Engineer: The target is an SbsA Ig-like domain-containing protein from a Poribacteria bacterium: MVPPDHTSPEITGGTVFDGEEDVDPEVINGGGVIEITFSEEVSGNIALQTEGGDDVGWIGKVEGTKGTLELVKGKEIGNETTYVIKGRVADAAGNKTDVSITFTTKGKE

The starting binder is this nanobody: QVQLQESGGGLVQAGGSLRLSCAVSGITSSDYRDYWYRQAPGKQRELVAIIFSNGFLFYADSAKGRFTISRDNTKNTVYLQMDNLKPEDTAVYYCNARTRRGNYWGQGTQVTVSS

Co-folded model of the target and the binder:
Amino acid sequence: MVPPDHTSPEITGGTVFDGEEDVDPEVINGGGVIEITFSEEVSGNIALQTEGGDDVGWIGKVEGTKGTLELVKGKEIGNETTYVIKGRVADAAGNKTDVSITFTTKGKE
Amino acid sequence: QVQLQESGGGLVQAGGSLRLSCAVSGITSSDYRDYWYRQAPGKQRELVAIIFSNGFLFYADSAKGRFTISRDNTKNTVYLQMDNLKPEDTAVYYCNARTRRGNYWGQGTQVTVSS
Repeated sequence: MVPPDHTSPEITGGTVFDGEEDVDPEVINGGGVIEITFSEEVSGNIALQTEGGDDVGWIGKVEGTKGTLELVKGKEIGNETTYVIKGRVADAAGNKTDVSITFTTKGKE
Repeated sequence: QVQLQESGGGLVQAGGSLRLSCAVSGITSSDYRDYWYRQAPGKQRELVAIIFSNGFLFYADSAKGRFTISRDNTKNTVYLQMDNLKPEDTAVYYCNARTRRGNYWGQGTQVTVSS
């Protein structure tokens, strides 16, 4: 039995912050993982996309309190580009949160 | 309220070692990234190392193999262990904490490596 849960999952941290500019792609690609931390255990999906919605092709997983996007060789992020982490997660009670974290790599924007 | 306080700088002979410390206080977020930067006179500030809240590490090429960043969460203190120091490592070293709400800097600590 699961006690009632009236709160939706929240994003509590991660490798990048929503709205972050001047992100160094060498740091992100060199680390090879983008991580999101949630306030509670969640299930669901995340993906790394360009601003236009094209899948970049990193491998997304949601496990426990974390979402991860793992670099696939040849899918490195570039400079002067806006990316979006897109997804939807839910807790065991079915409370949902849409994930939309936008960041822009170093350059003019 | 947020304060970053660097220590451990000084004068050292080439080939020697120093450990820099950055005591972090006043941050209410449980998630922040810690950076070490350095700036030599007349040069632009350059990134040295990062420790992310999840323990991931990044090192600039100039630091790889010689410098180690670490954090003691019980003391809210970030360290930069610098080994095999060279005169070109001479700089003011700055601690920087980045959070969702703010970007905070210490005042810097001077490291001078003599030949």

Analyst: All structures and binding effects here are computational predictions, not experimental measurements.

Engineer: Numbering each chain sequentially, take R100->P in the binder's CDR3. The start has no reliable docking position, so R100 has no known contacts. What would you expect?

Analyst: Stronger binding, probably. P100 rests against the target's F17. Proline's ring suits an aromatic neighbour and may also stiffen the loop. This becomes the template, the best design so far, on which further edits build.

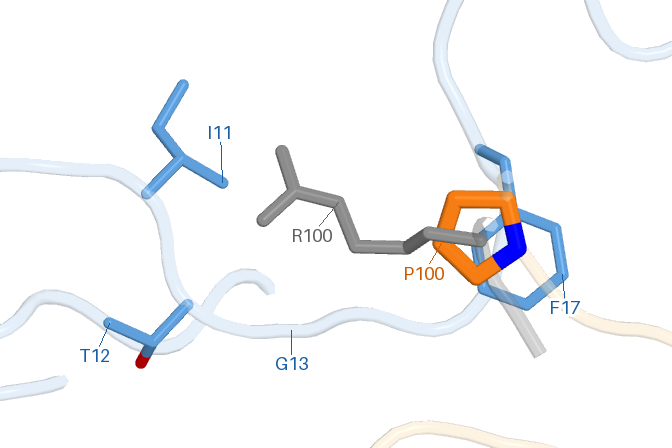
R100->P near target G13 and F17, with the old side chain gray, the new one orange and target residues blue. Each close-up shows one of several predicted models, with close polar atoms joined by dashes; the text counts only contacts that most of the models share.

Engineer: Binder R33, in CDR1, hydrogen-bonds to the target's T15 backbone, lies against F17 and forms a salt bridge with E20. F52, in CDR2, contacts target T15 and V27. Characterise R33->M with F52->Y.

Analyst: Very unfavourable: predicted binding suffers badly. No dependable pose remains. Methionine cannot make arginine's polar bonds, and tyrosine adds a hydroxyl beside nonpolar V27, so either edit could be responsible.

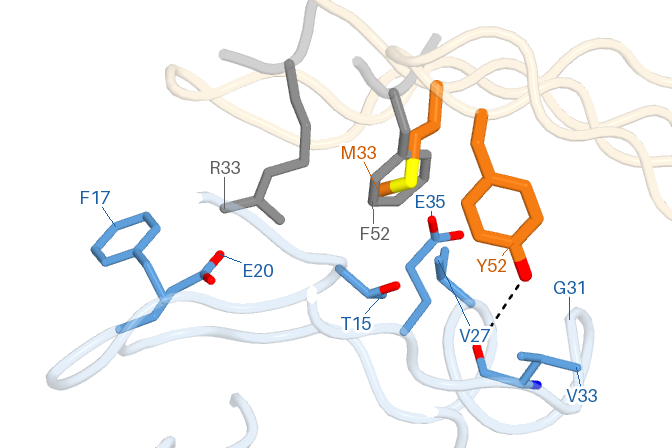
R33->M and F52->Y with target T15, F17, E20 and V27.

Engineer: Binder D31, in CDR1, sits against target G13. After D31->A, is binding more or less avid?

Analyst: Less avid, the prediction suggests, and the placement becomes uncertain. Alanine may be too short to cover that glycine, and it has no polar group to offer the backbone.

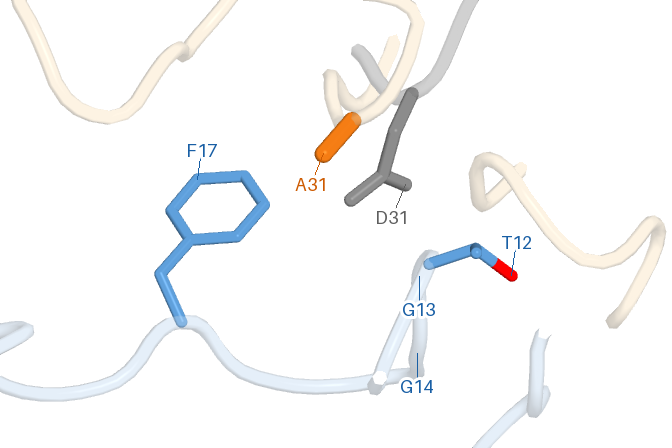
D31->A beside target G13, G14 and F17.

Engineer: What would you expect from R33->N with R98->M? R33 engages target T15, F17 and E20, while R98, in CDR3, only grazes F17, E20 and D22.

Analyst: Expect much weaker binding, with no settled pose. Two positive charges disappear from beside an acidic target loop, a plausible cause, though I cannot separate the edits.

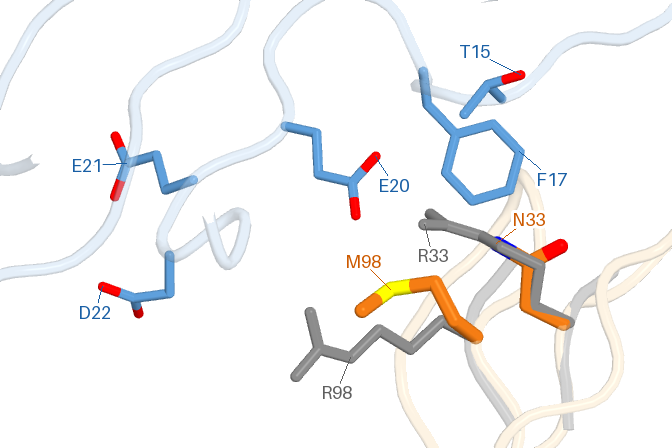
R33->N and R98->M laid onto the template's pose, with target F17, E20 and D22.

Engineer: Binder N54, in CDR2, hydrogen-bonds to target E35. Characterise N54->Y.

Analyst: Neutral: predicted binding hardly moves, and the template stays. Y54 lies across target G14, T15, E35 and T37 and hydrogen-bonds to T15, backbone included. Binder F58 also reaches target G30. Losing the E35 bond may offset those gains.

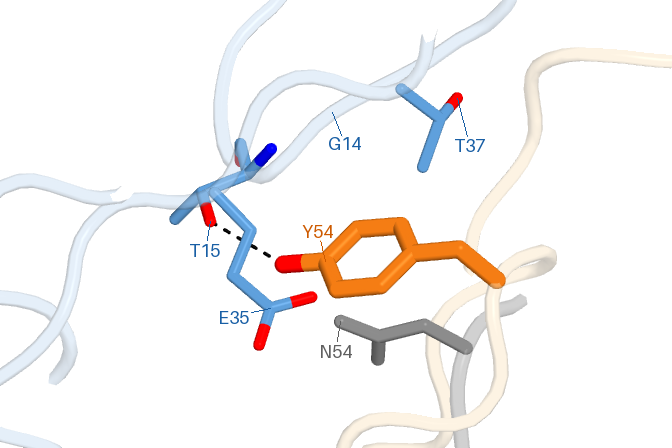
N54->Y among target G14, T15, E35 and T37.

Engineer: Now N54->D with T99->A. N54 has that bond to E35, and T99, in CDR3, brushes target F17. More avid or less?

Analyst: Far less, as modelled, and the binder finds no reliable position. Aspartate would face E35 with a like charge and no side-chain donor. That is my suspicion, but T99->A could contribute.

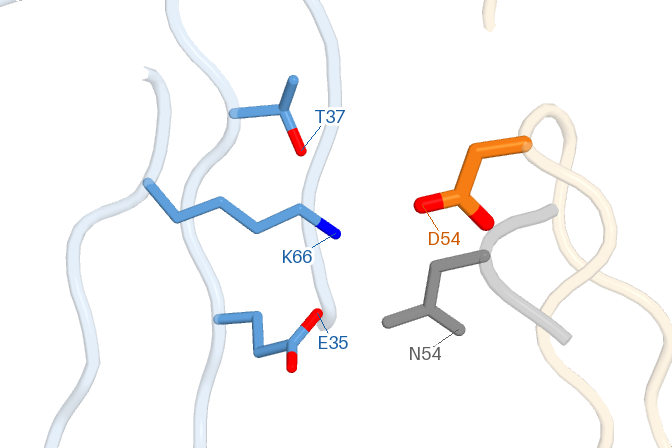
N54->D near target E35, T37 and K66.

Engineer: What about R33->A alone, at the arginine touching target T15, F17 and E20?

Analyst: Expect much weaker binding. The pose is no longer trustworthy, and here a single edit is responsible. Arginine seems to be an anchor, supplying a backbone hydrogen bond, aromatic packing and a salt bridge at once.

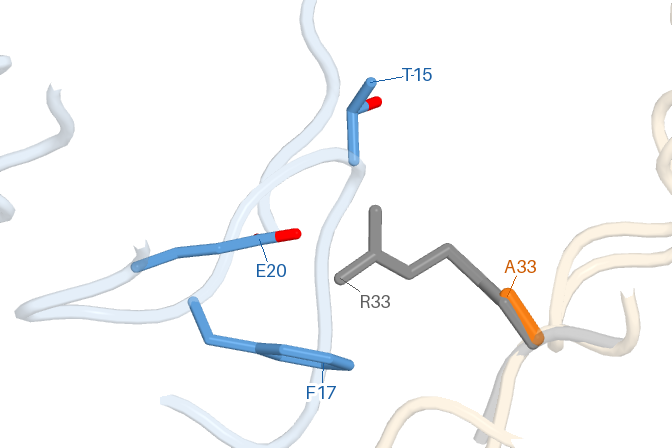
R33->A laid onto the template's pose, with target T15, F17 and E20.

Engineer: Characterise R98->W, where the arginine lightly touches target F17, E20 and D22.

Analyst: Unfavourable in the prediction, with no clear docking position. Even a loosely held positive charge may help near these carboxylates, or tryptophan may simply be too bulky.

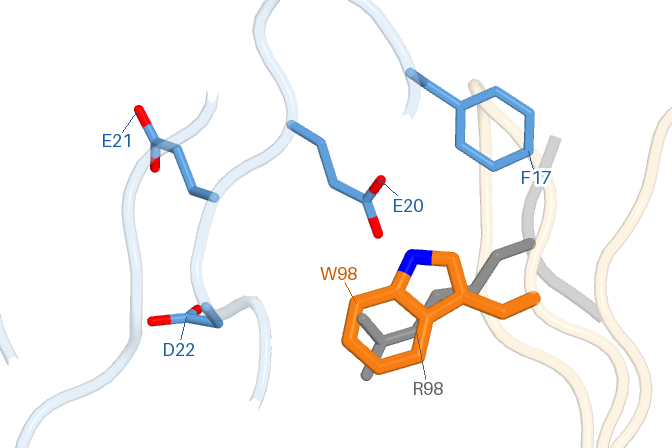
R98->W near target F17, E20, E21 and D22.

Engineer: Take D31->N with R98->K. D31 rests on target G13, and R98 skims F17, E20 and D22. More avid or less?

Analyst: More avid, by the prediction, and both edits join the template. N31 keeps G13, adds F17 and hydrogen-bonds to the G14 backbone. K98 settles against F17 and E20, forming a salt bridge with the latter. The amide offers a donor that aspartate lacks, and lysine seems to place its charge better. Either or both may explain the gain.

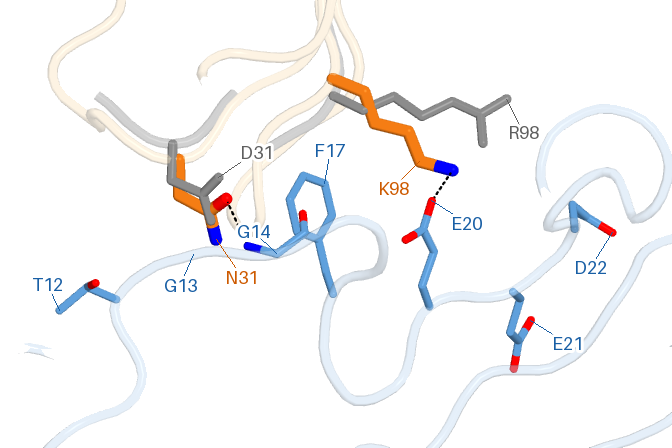
D31->N and R98->K with target G13, G14, F17 and E20.

Engineer: What would you expect from N54->E with K98->R? N54 bonds to target E35, while K98 contacts F17 and pairs with E20.

Analyst: Weaker binding, likely. E54 puts a negative charge close to E35, and R98 returns to glancing contacts without the salt bridge. Both look costly, so neither takes the blame alone.

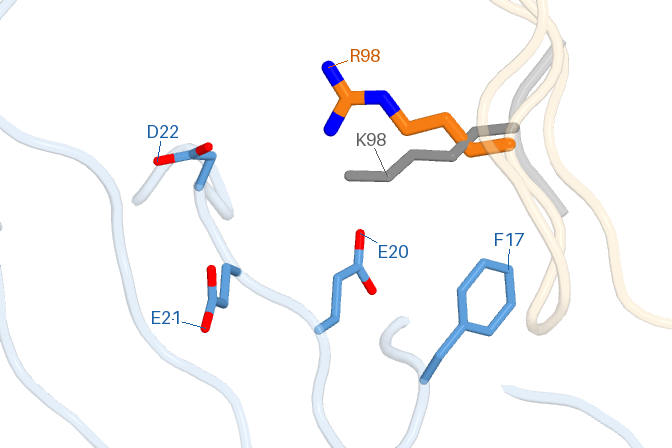
K98->R beside target F17, E20, E21 and D22.

Engineer: Characterise N54->T with F56->L, both in CDR2. N54 hydrogen-bonds to target E35, and F56 leans on that same glutamate.

Analyst: Strongly favourable: predicted binding improves greatly, and the template takes both. T54 keeps the E35 bond while nestling against G14, E35 and T37. L56 contacts T15 and V33, and binder S30 gains a hydrogen bond to the target's T12 backbone. These compact side chains may fit the strands more closely, though the credit cannot be divided.

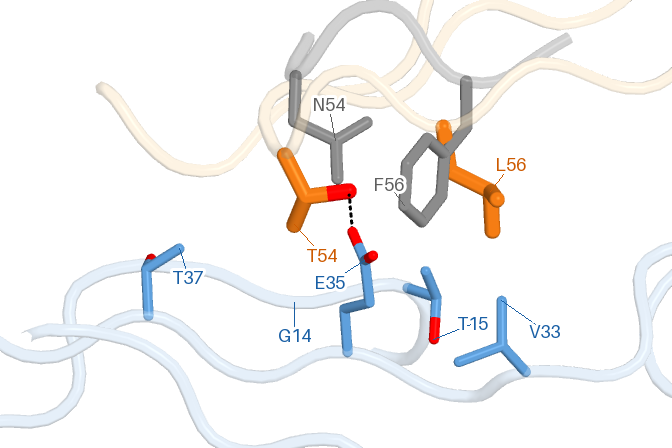
N54->T and F56->L with target G14, T15, V33, E35 and T37.

Engineer: Next, Y32->F with L56->F. Y32, in CDR1, has only marginal contact with target F17, and L56 sits on T15 and V33. More avid or less?

Analyst: Predicted to be far less avid. F32 still just grazes F17. F56 keeps V33 but trades T15 for G31, and binder T54 loses target G14. The ring may displace CDR2, although the lost hydroxyl at 32 could matter too.

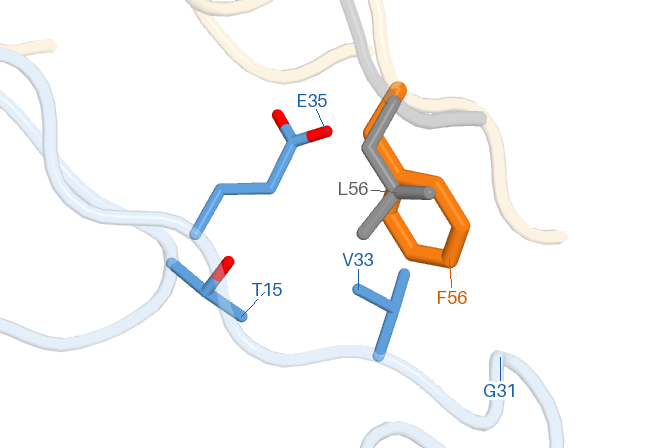
L56->F among target T15, G31, V33 and E35.

Engineer: Binder S30, in CDR1, has that hydrogen bond to the T12 backbone. What would you expect from S30->A?

Analyst: Expect roughly unchanged binding, so the template keeps serine. A30 only brushes T12. The bond apparently adds little, perhaps because water can replace it.

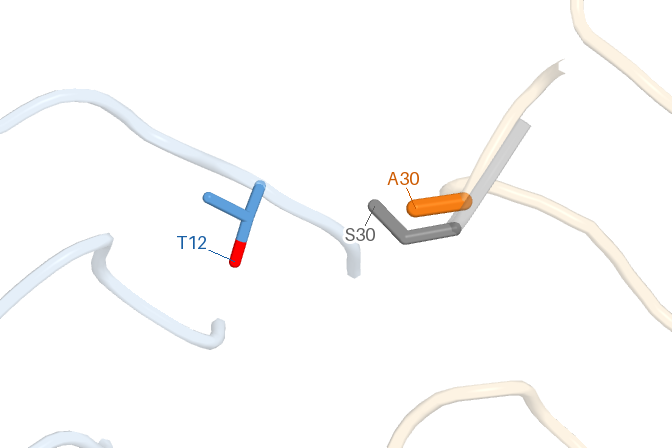
S30->A beside target T12.

Engineer: Characterise S30->Y with L56->I. S30 bonds to target T12, and L56 contacts T15 and V33.

Analyst: Unfavourable: computed binding suffers. Y30 makes little contact with T12. I56 touches V33 and E35 but leaves T15, and binder T54 loses its E35 bond. Since alanine at 30 is tolerated, I suspect isoleucine's branching near the backbone, though tyrosine's bulk is not excluded.

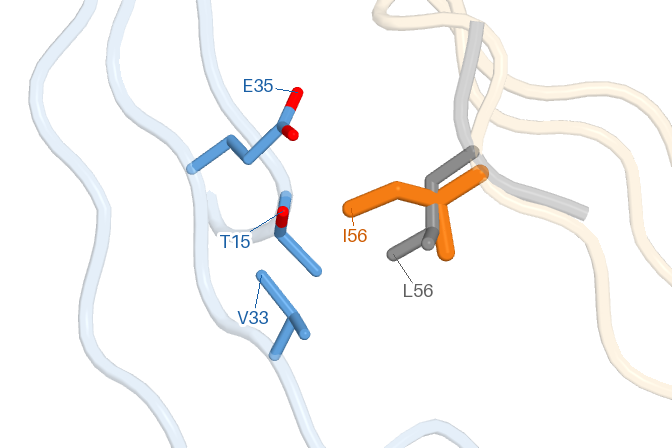
L56->I near target T15, V33 and E35.

Engineer: Binder F58, in CDR2, lies on the target's helical V27 and G30. After F58->Y, more avid or less?

Analyst: Apparently neither; predicted binding looks unchanged, and phenylalanine stays. Y58 covers the same residues, so the ring probably does the work.

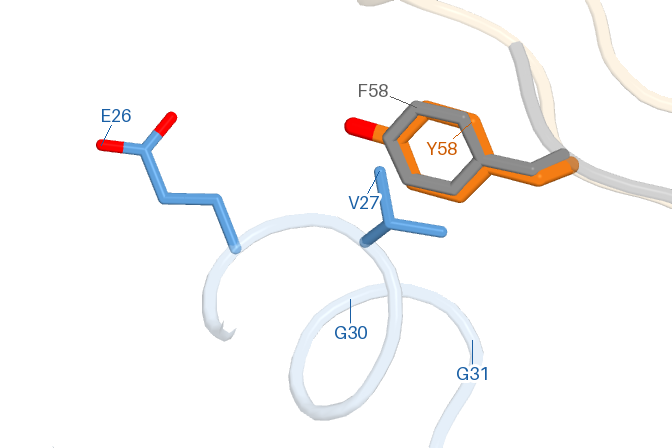
F58->Y with target E26, V27, G30 and G31.

Engineer: What would you expect from Y32->S, where the tyrosine scarcely reaches target F17?

Analyst: Stronger binding, probably, and this becomes the template. S32 has no lasting target contact, but binder S53 gains a hydrogen bond to the target's G14 backbone. Meanwhile S30 loses its T12 bond and L56 leaves V33. The effect seems indirect: removing the ring may let the loops settle differently.

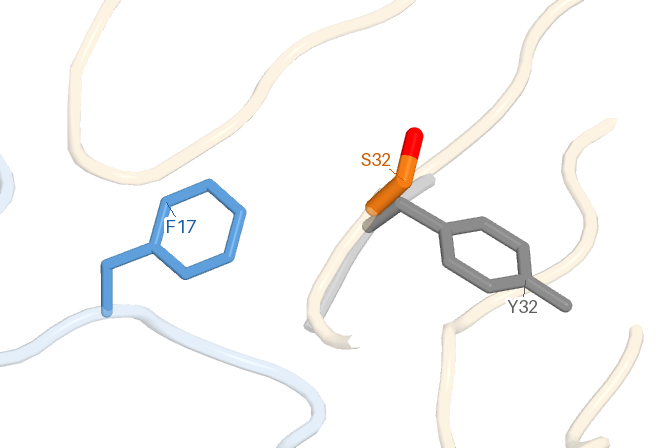
Y32->S near target F17.

Engineer: Characterise S53->Y with L56->F. S53, in CDR2, bonds to the G14 backbone, and L56 now rests on target T15 and E35.

Analyst: Very unfavourable: predicted binding drops sharply. Y53 contacts G13 and T37 without the backbone bond, and F56 shifts to G31. Binder T54 loses target T37, and F58 loses G30. Two added rings may be more than this loop can seat.

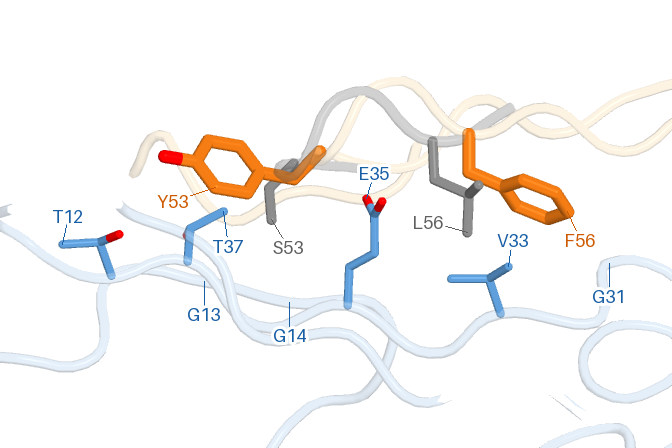
S53->Y and L56->F with target G13, G14, G31, E35 and T37.

Engineer: Which design is best overall, and what does this target want?

Analyst: The best carries R100->P, D31->N, R98->K, N54->T, F56->L and Y32->S. It has a confidently modelled interface and is predicted to bind far better than the start: QVQLQESGGGLVQAGGSLRLSCAVSGITSSNSRDYWYRQAPGKQRELVAIIFSTGLLFYADSAKGRFTISRDNTKNTVYLQMDNLKPEDTAVYYCNAKTPRGNYWGQGTQVTVSS

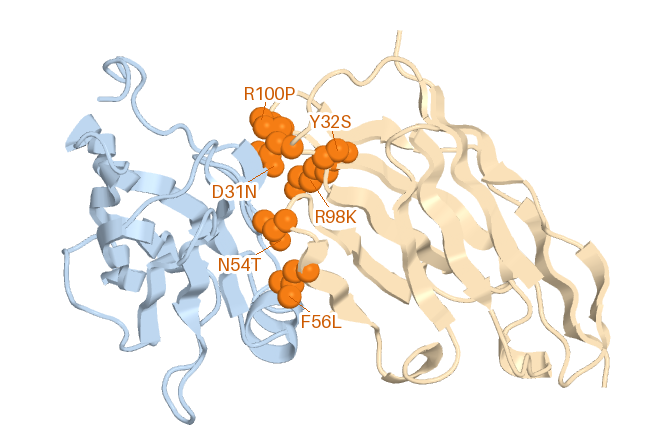
The final complex, target pale blue and binder pale orange, with side chains that differ from the start as orange spheres.

Analyst: At the target's F17 and E20 loop, the predictions favor positive charge and close packing. Binder R33 is the clearest anchor, with K98 also pairing with E20 and P100 resting on F17. The target's G14 backbone suits small polar partners, N31 and S53, and a small residue is favored at binder position 32.

Target E35 is best served by a neutral donor such as T54, with L56 alongside covering T15. Binder I50, F52 and F58 supply nonpolar contact to target V27, T15 and G30. Alanine at 30 and tyrosine at 58 are tolerated.

The predictions argue against replacing R33, or putting alanine at 31 or tryptophan at 98. They also disfavor an acid at 54, tyrosine at 53, and phenylalanine or isoleucine at 56, though those appear only alongside other edits.